# Fitting a minibinder to an Acetobacter oxidoreductase

How can a small protein satisfy both the hydrogen-bonding edges of β-strands and the greasy side chains around them? That is the problem posed by this site on an SDR family oxidoreductase from Acetobacter, where charged residues border a largely hydrophobic surface.

Target sequence: MRLALLDQDGDALGALASALPVDVLTVVGDVTDNTVLLRLRDETLTRFGDVGLLVNNVGVLSKAGPWASPDEWDRTLNVNFRAVLSTQHLFAPYMIAANRPSAVVNLGSKEGITTPPGHAAYSVAKAAVKVLTEQLAHQLLVSTGGTVSAHLLVPGLYMDPHEFPRQGRAS

Starting 67-residue binder: MSAPFTLVVQIDTPSSKDIIQILFEILEAILDELAGIKESMKDSGNSEIYRQLKELIEEVEEARRRQ

Predicted complex (target, then binder):
Amino acid sequence: MRLALLDQDGDALGALASALPVDVLTVVGDVTDNTVLLRLRDETLTRFGDVGLLVNNVGVLSKAGPWASPDEWDRTLNVNFRAVLSTQHLFAPYMIAANRPSAVVNLGSKEGITTPPGHAAYSVAKAAVKVLTEQLAHQLLVSTGGTVSAHLLVPGLYMDPHEFPRQGRAS
Amino acid sequence: MSAPFTLVVQIDTPSSKDIIQILFEILEAILDELAGIKESMKDSGNSEIYRQLKELIEEVEEARRRQ
């Protein structure tokens, strides 16, 4: 399997790429920057020519409440939801056109389902990712007969360091 | 033999987190999700994605242990 990786920490990303014995493309940038997402797509397609798995592991916990400032709400929605939407928009047409077995995996959250008090904007953003993923999965089934699929990943307590950052699998 | 699939991952690591550990956790979670639907998808190419992902996880785990 080949890798195309996006992260803001260029040094960590470079170290990761050097540690792995696979072909790795790295893009350094912010998931909310559409120029960065375009570069990720264009470099991936130029170097590797396909996308078998698209993984949108985007999630930053936010304490923005129901009447937090518009700016706090915008930041929460832009990272946790709009980045996922933009990435799907940029990659899905190429994945469909390729007509190879492939999948989109979007990071959800239990908070987008149970909506606990204290993280209103985050819960709204993750509920929107759930609905978006369900809508995409339906359209991919209709359009490709399931050749391209979409999945919501709702990690358990120890699998989501952004919700409850107590690590249960240190090694 | 199948051609290698390309995995595209947005990691979005918080600035003080171990990126290889986060990648390992992401890949394991995806593998578990795909395993839960594998029985219903036996006739698709998703079996090959699952197999290649499993191989990648072993490589990432080994690299993580060498840290």

The binder lays a strand between two target strands, pairing with Arg2, Ala4 and Leu6 on one side and Leu53 and Val55 on the other. Its two helices cover the neighbouring surface. All structures here are predicted, and the binding outcomes are computed from their interfaces rather than measured. Each candidate is made from the running best and replaces it only by ranking higher.

## 1. T13P

Binder Thr13, in the loop after the strand, hydrogen-bonds to target Asp7 through both backbone and side chain. What happens with proline here?

Prediction: The candidate binds worse and is set aside. Pro13 makes no lasting contact with the target. Proline has neither a backbone NH nor a hydroxyl, which probably explains the lost link to Asp7.

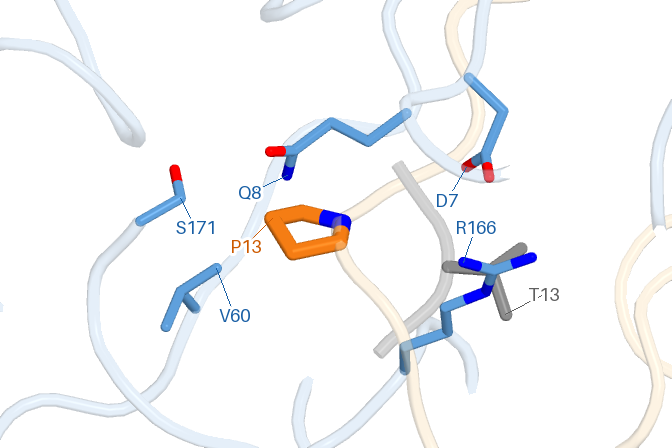
T13P near target Asp7, Gln8 and Val60, with the old side chain gray, the new one orange and target residues blue. Each close-up shows one of several predicted models, with close polar atoms joined by dashes; the text goes by what most predictions agree on, which may be fewer bonds.

## 2. L7I

Binder Leu7, on the strand, lies against target Met1, Leu3, Leu53 and Val55, while its backbone pairs with Arg2 and Ala4. How does its isomer isoleucine fare?

Prediction: The change is harmless but brings no gain, so Leu7 stays. Ile7 loses Val55 and keeps the other contacts. A similarly sized aliphatic group seems to fill the space adequately.

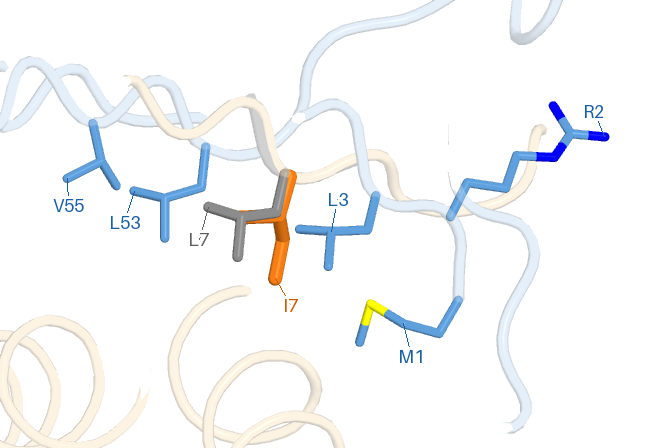
L7I among target Met1, Leu3, Leu53 and Val55.

## 3. P4V

Binder Pro4, just before the strand, rests against target Arg2 and accepts a backbone hydrogen bond from it. Does it matter if valine replaces the ring?

Prediction: This candidate ranks lower. Val4 still touches Arg2, but the hydrogen bond disappears, as do some contacts between binder Thr6 and target Asp50. Proline's rigidity may help position the start of the strand.

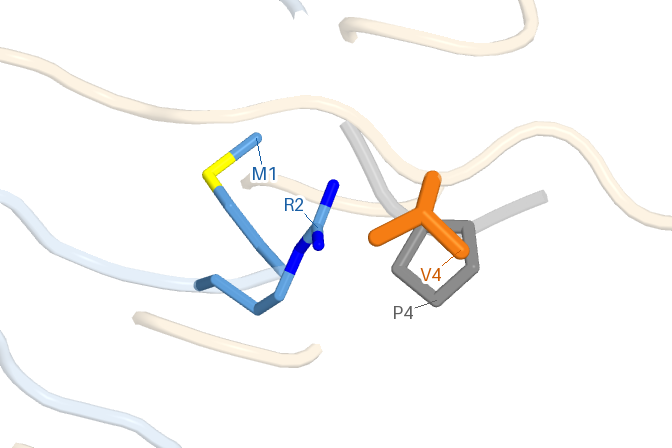
P4V beside target Met1 and Arg2.

## 4. L56E

Binder Leu56, in the second helix, meets hydrophobic target residues Met1, Leu3 and Val22. What does a negative charge do here?

Prediction: The ranking is about level, and Leu56 is retained. The binder shifts, and Glu56 gives up Leu3 and Val22 while still touching Met1 and hydrogen-bonding to its backbone. That bond may offset the lost hydrophobic contact.

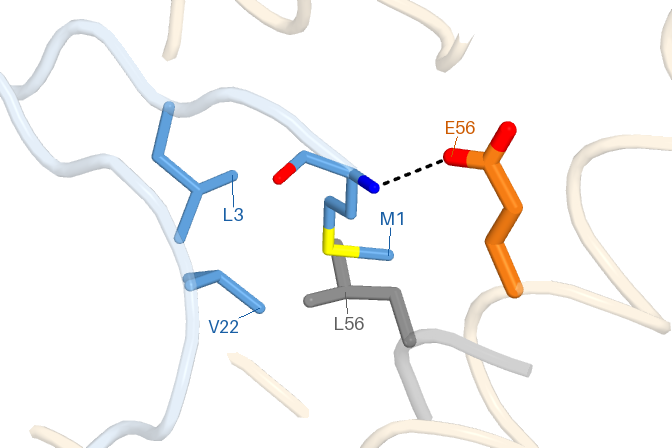
L56E with target Met1, Leu3 and Val22.

## 5. L56K

The same binder leucine, against target Met1, Leu3 and Val22, now becomes lysine. What about a positive charge?

Prediction: The candidate is expected to be a far weaker binder. It has no reliable modelled placement, so its contacts cannot be read. One possibility is that lysine sacrifices hydrophobic contact and, unlike glutamate, cannot compensate by accepting a hydrogen bond.

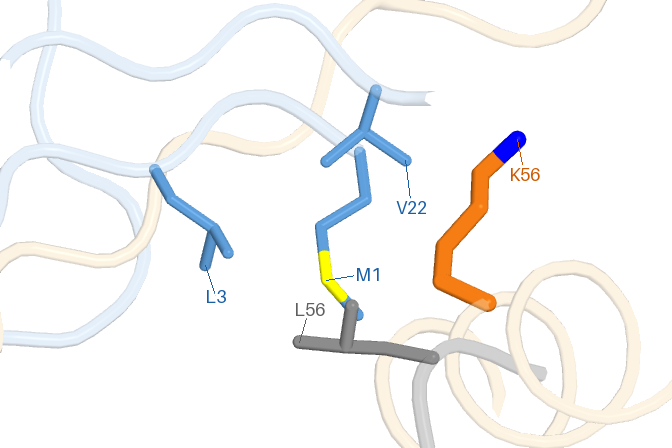
L56K with target Met1, Leu3 and Val22.

## 6. L53V

Binder Leu53, also in the second helix, touches target Met1. What follows from shortening it to valine?

Prediction: The change is harmful. Val53 loses Met1 and only grazes the target's own Leu53, and binder Leu7 also loses Met1. Valine's shorter reach and poorer helix preference could both contribute.

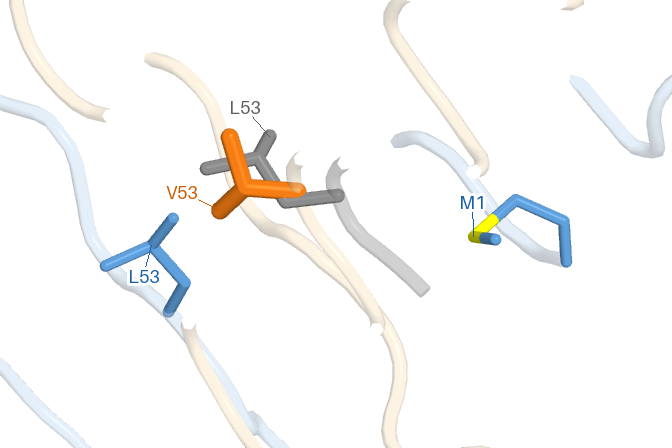
Binder change L53V near target Met1 and Leu53.

## 7. I37H

Binder Ile37, in the first helix, leans on target His151. How does a histidine compare?

Prediction: Binding is about the same, and the running best stands. His37 keeps the contact, and binder Leu34 now reaches His151 too. This partly polar partner appears to accept either an aliphatic chain or a ring.

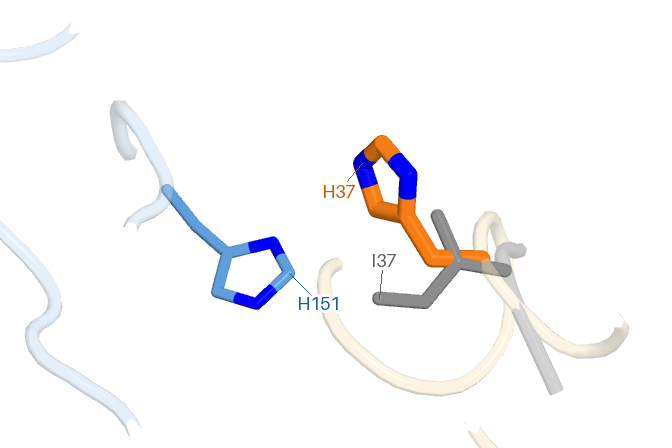
I37H next to target His151.

## 8. L7Y

Binder Leu7 sits among target Met1, Leu3, Leu53 and Val55. What if it becomes the larger, aromatic tyrosine?

Prediction: The candidate is expected to be a weaker binder. Tyr7 preserves the backbone pairing, but of those side-chain partners only Leu53 remains. Since isoleucine is tolerated, the space probably suits a compact aliphatic group more than a long ring with a polar tip.

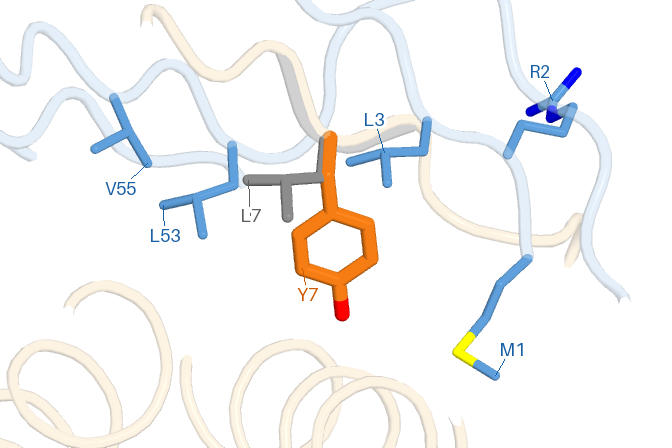
L7Y among target Met1, Leu3, Leu53 and Val55.

## 9. D32P

Binder Asp32 lies within the first helix and has no persistent target contact. What does proline do in such a place?

Prediction: The candidate ranks higher and becomes the running best. Pro32 makes no lasting contact either, so the interface does not explain the result. Proline usually strains or bends a helix, and an effect on shape or from removing the charge is only conjecture.

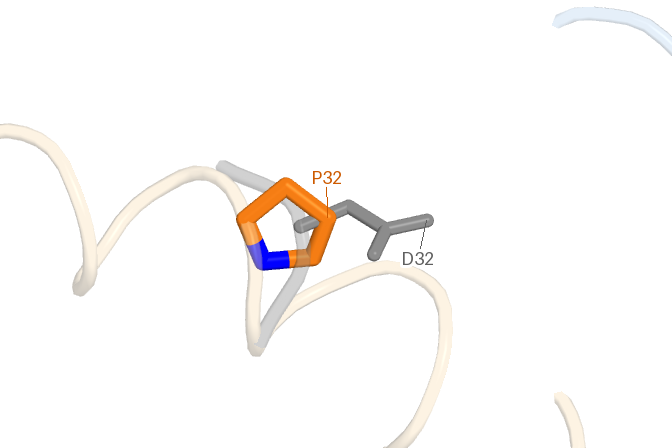
D32P, with no target residue close enough to be drawn.

## 10. E33I

Next along the helix, binder Glu33 only brushes target His151, Leu152 and Leu153. How does isoleucine compare with this acid?

Prediction: The candidate binds better, so Ile33 joins Pro32 in the running best. It settles against His151 and Leu153, although a few contacts elsewhere lapse. A hydrocarbon side chain likely suits this mostly nonpolar strand surface because it has no charge to pull out of water.

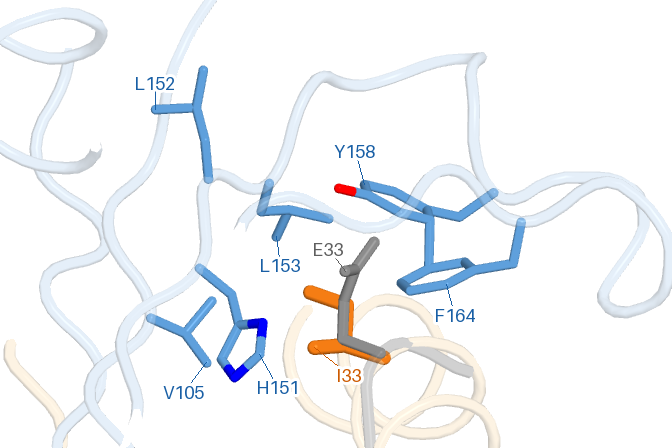
E33I near target Val105, His151, Leu152 and Leu153.

## 11. Q10T

Binder Gln10, on the strand, touches target Val31, Val58 and Thr87 and hydrogen-bonds to Asn56 and Thr87. What is the effect of the shorter threonine?

Prediction: The change is neutral and is not kept. Thr10 loses those hydrogen bonds but touches Leu6 and Val31, and its backbone still pairs with Val55 and Asn57. That pairing, with threonine's preference for strands, may be enough.

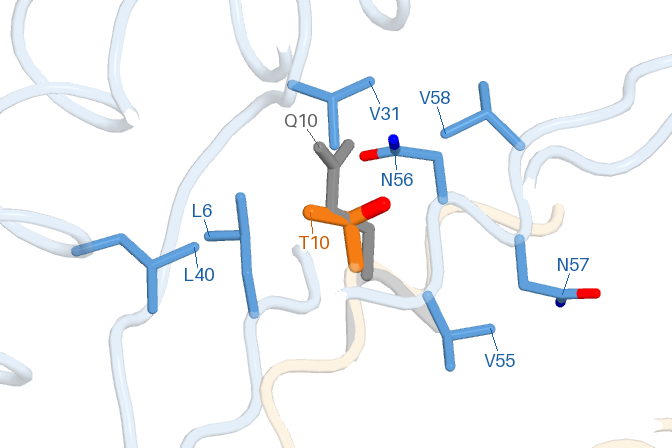
Q10T near target Leu6, Val31, Asn56 and Val58.

## 12. V9A

Binder Val9 contacts target Leu5 and Val55, and its backbone pairs with Ala4 and Leu6. What happens when it is trimmed to alanine?

Prediction: The candidate ranks about equal, leaving Val9 in place. Ala9 loses the side-chain contacts but keeps the pairing, while binder Leu7 picks up Val55. The backbone seems to matter more here than the side chain.

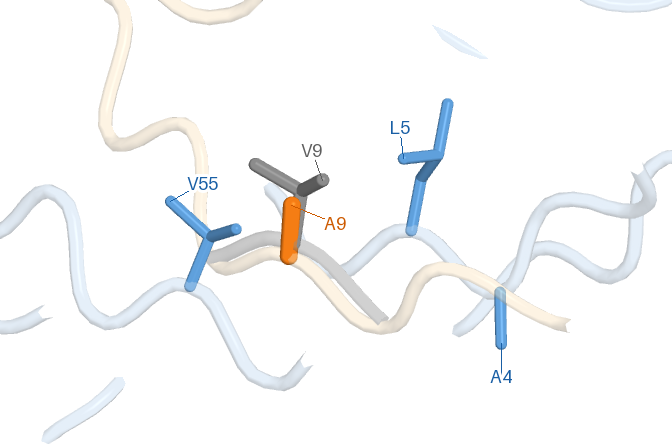
V9A beside target Ala4, Leu5 and Val55.

## 13. F5R

In the running best, binder Phe5, just ahead of the strand, engages the target only through backbone pairing with Arg2. What does arginine do here?

Prediction: The change is helpful and is carried forward. Arg5 keeps the pairing, forms a salt bridge with target Asp50, hydrogen-bonds to the Pro101 backbone and touches Gly52 and Arg100. These gains apparently outweigh having the like charge of Arg100 nearby.

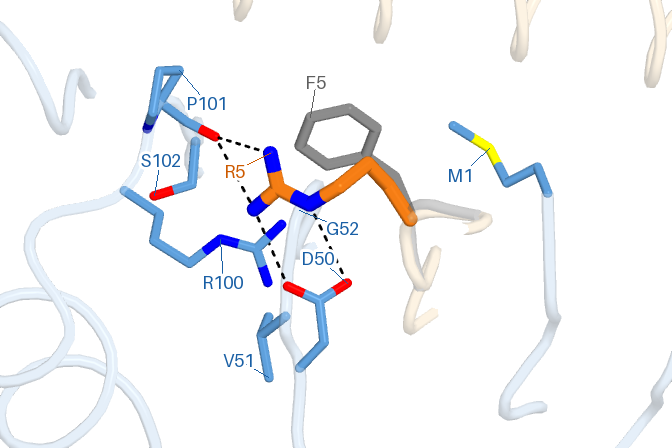
F5R near target Asp50, Gly52, Arg100 and Pro101.

## 14. T13K

Binder Thr13 bonds to target Asp7 through its backbone and hydroxyl. How does lysine fare in this loop?

Prediction: Binding is essentially unchanged, so Thr13 remains. Lys13 keeps the backbone bond to Asp7, touches Ala12 and forms a salt bridge with Asp9, perhaps an even trade for the hydroxyl's bond. The contrast with proline suggests that the backbone NH is what counts.

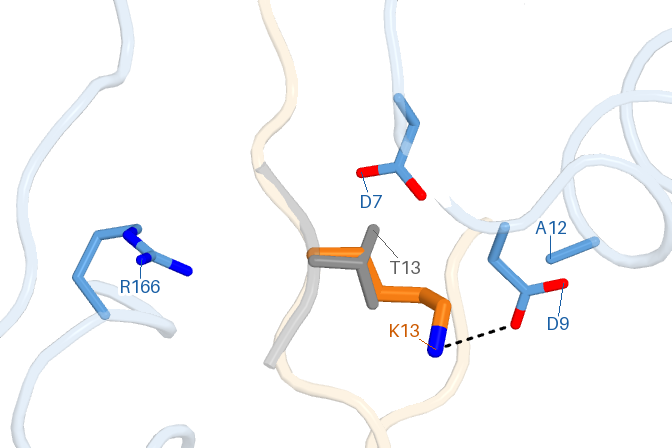
T13K near target Asp7, Asp9 and Ala12.

## 15. T6Y and D43E

Binder Thr6, on the strand, touches target Phe48, hydrogen-bonds to Asp50 and pairs with Gly52 and Leu53. Binder Asp43, between the helices, just skims target Pro101. What happens when both grow larger?

Prediction: The candidate ranks far lower. Tyr6 keeps the pairing and bonds to Arg2, but loses the hydrogen bonds to Asp50, and binder Pro4 and Arg5 also lose contacts. Glu43 has no stable target partner. Disruption around Asp50 is a plausible cause, though neither change is tested alone.

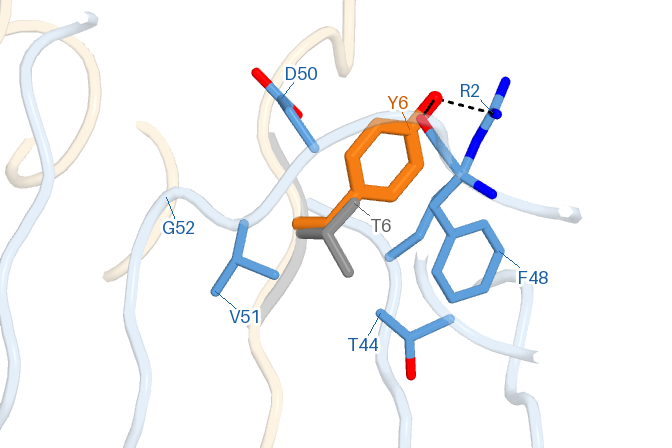
T6Y near target Arg2, Phe48, Asp50 and Gly52.

## 16. I19L

Binder Ile19, in the first helix, touches target Asp7, Ala12, Leu13 and Leu16. Does moving its branch point, as in leucine, make a difference?

Prediction: The change is harmless, and the running best is unchanged. Leu19 loses Asp7 but keeps the hydrophobic partners, which seem to accept either shape.

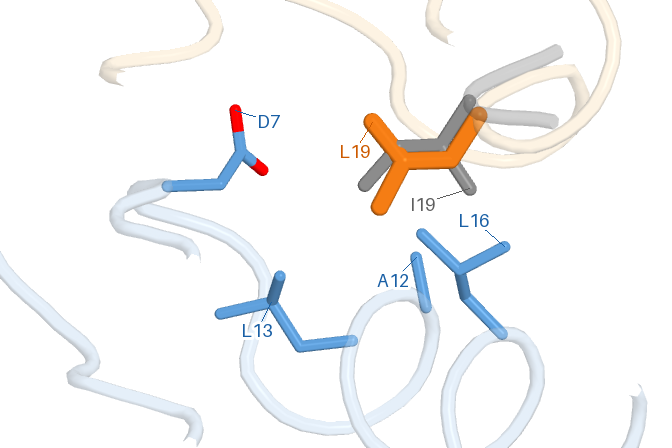
I19L with target Asp7, Ala12, Leu13 and Leu16.

## 17. T13K and I49L

Binder Thr13 bonds to target Asp7, while binder Ile49, in the second helix, touches target Leu53 and Pro101. How do lysine and leucine act together?

Prediction: This candidate is expected to be a stronger binder, and both changes are kept. Lys13 again holds Asp7 and forms a salt bridge with Asp9. Leu49 keeps Leu53 and exchanges Pro101 for Gly52, while binder Asp12 gains Val58 and a hydrogen bond to the Gly59 backbone. Because T13K alone is neutral, the gain may come from leucine's fit or from the combination.

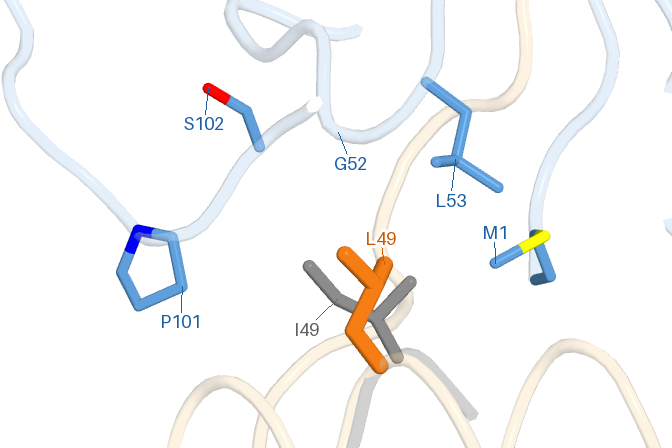
I49L near target Gly52, Leu53 and Pro101.

## What this target wants

The overall best carries F5R, T13K, D32P, E33I and I49L. It is predicted to bind far better than the start, with a confidently modelled interface.

Final sequence: MSAPRTLVVQIDKPSSKDIIQILFEILEAILPILAGIKESMKDSGNSELYRQLKELIEEVEEARRRQ

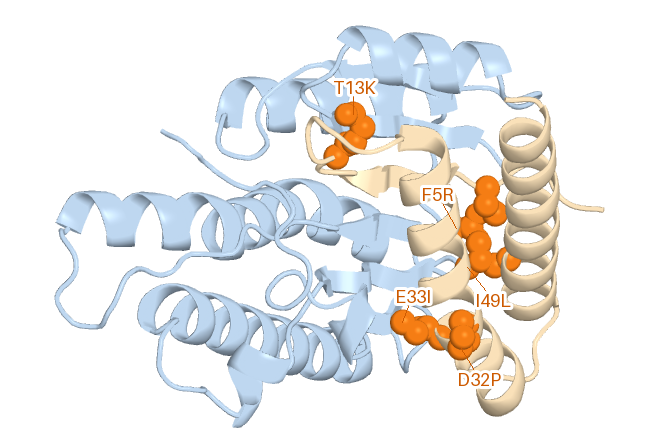
The final complex, with the target pale blue, the binder pale orange and side chains that differ from the start as orange spheres.

The predictions favor a binder strand, positions 6 to 10, paired with the target on both edges. Position 7 suits leucine or isoleucine, and the untested Val8 sits among target Leu40, Leu54 and Phe91. Positions 9 and 10 tolerate smaller side chains. At the strand's ends, the favored residues are Pro4, Arg5 and Thr6, the latter two engaging target Asp50, and a residue at 13 that can offer its backbone NH to Asp7.

On the helices, the predictions favor aliphatic side chains: isoleucine or leucine at 19, isoleucine at 33 near target His151, and leucine at 53 beside target Met1. Leu56 serves well, though glutamate is tolerated. Pro32 is favored for unclear reasons, and Leu49 has support only alongside Lys13.

The predictions argue against valine at 4 or 53, tyrosine at 7 and proline at 13, and most strongly against lysine at 56 and the combination of Tyr6 with Glu43.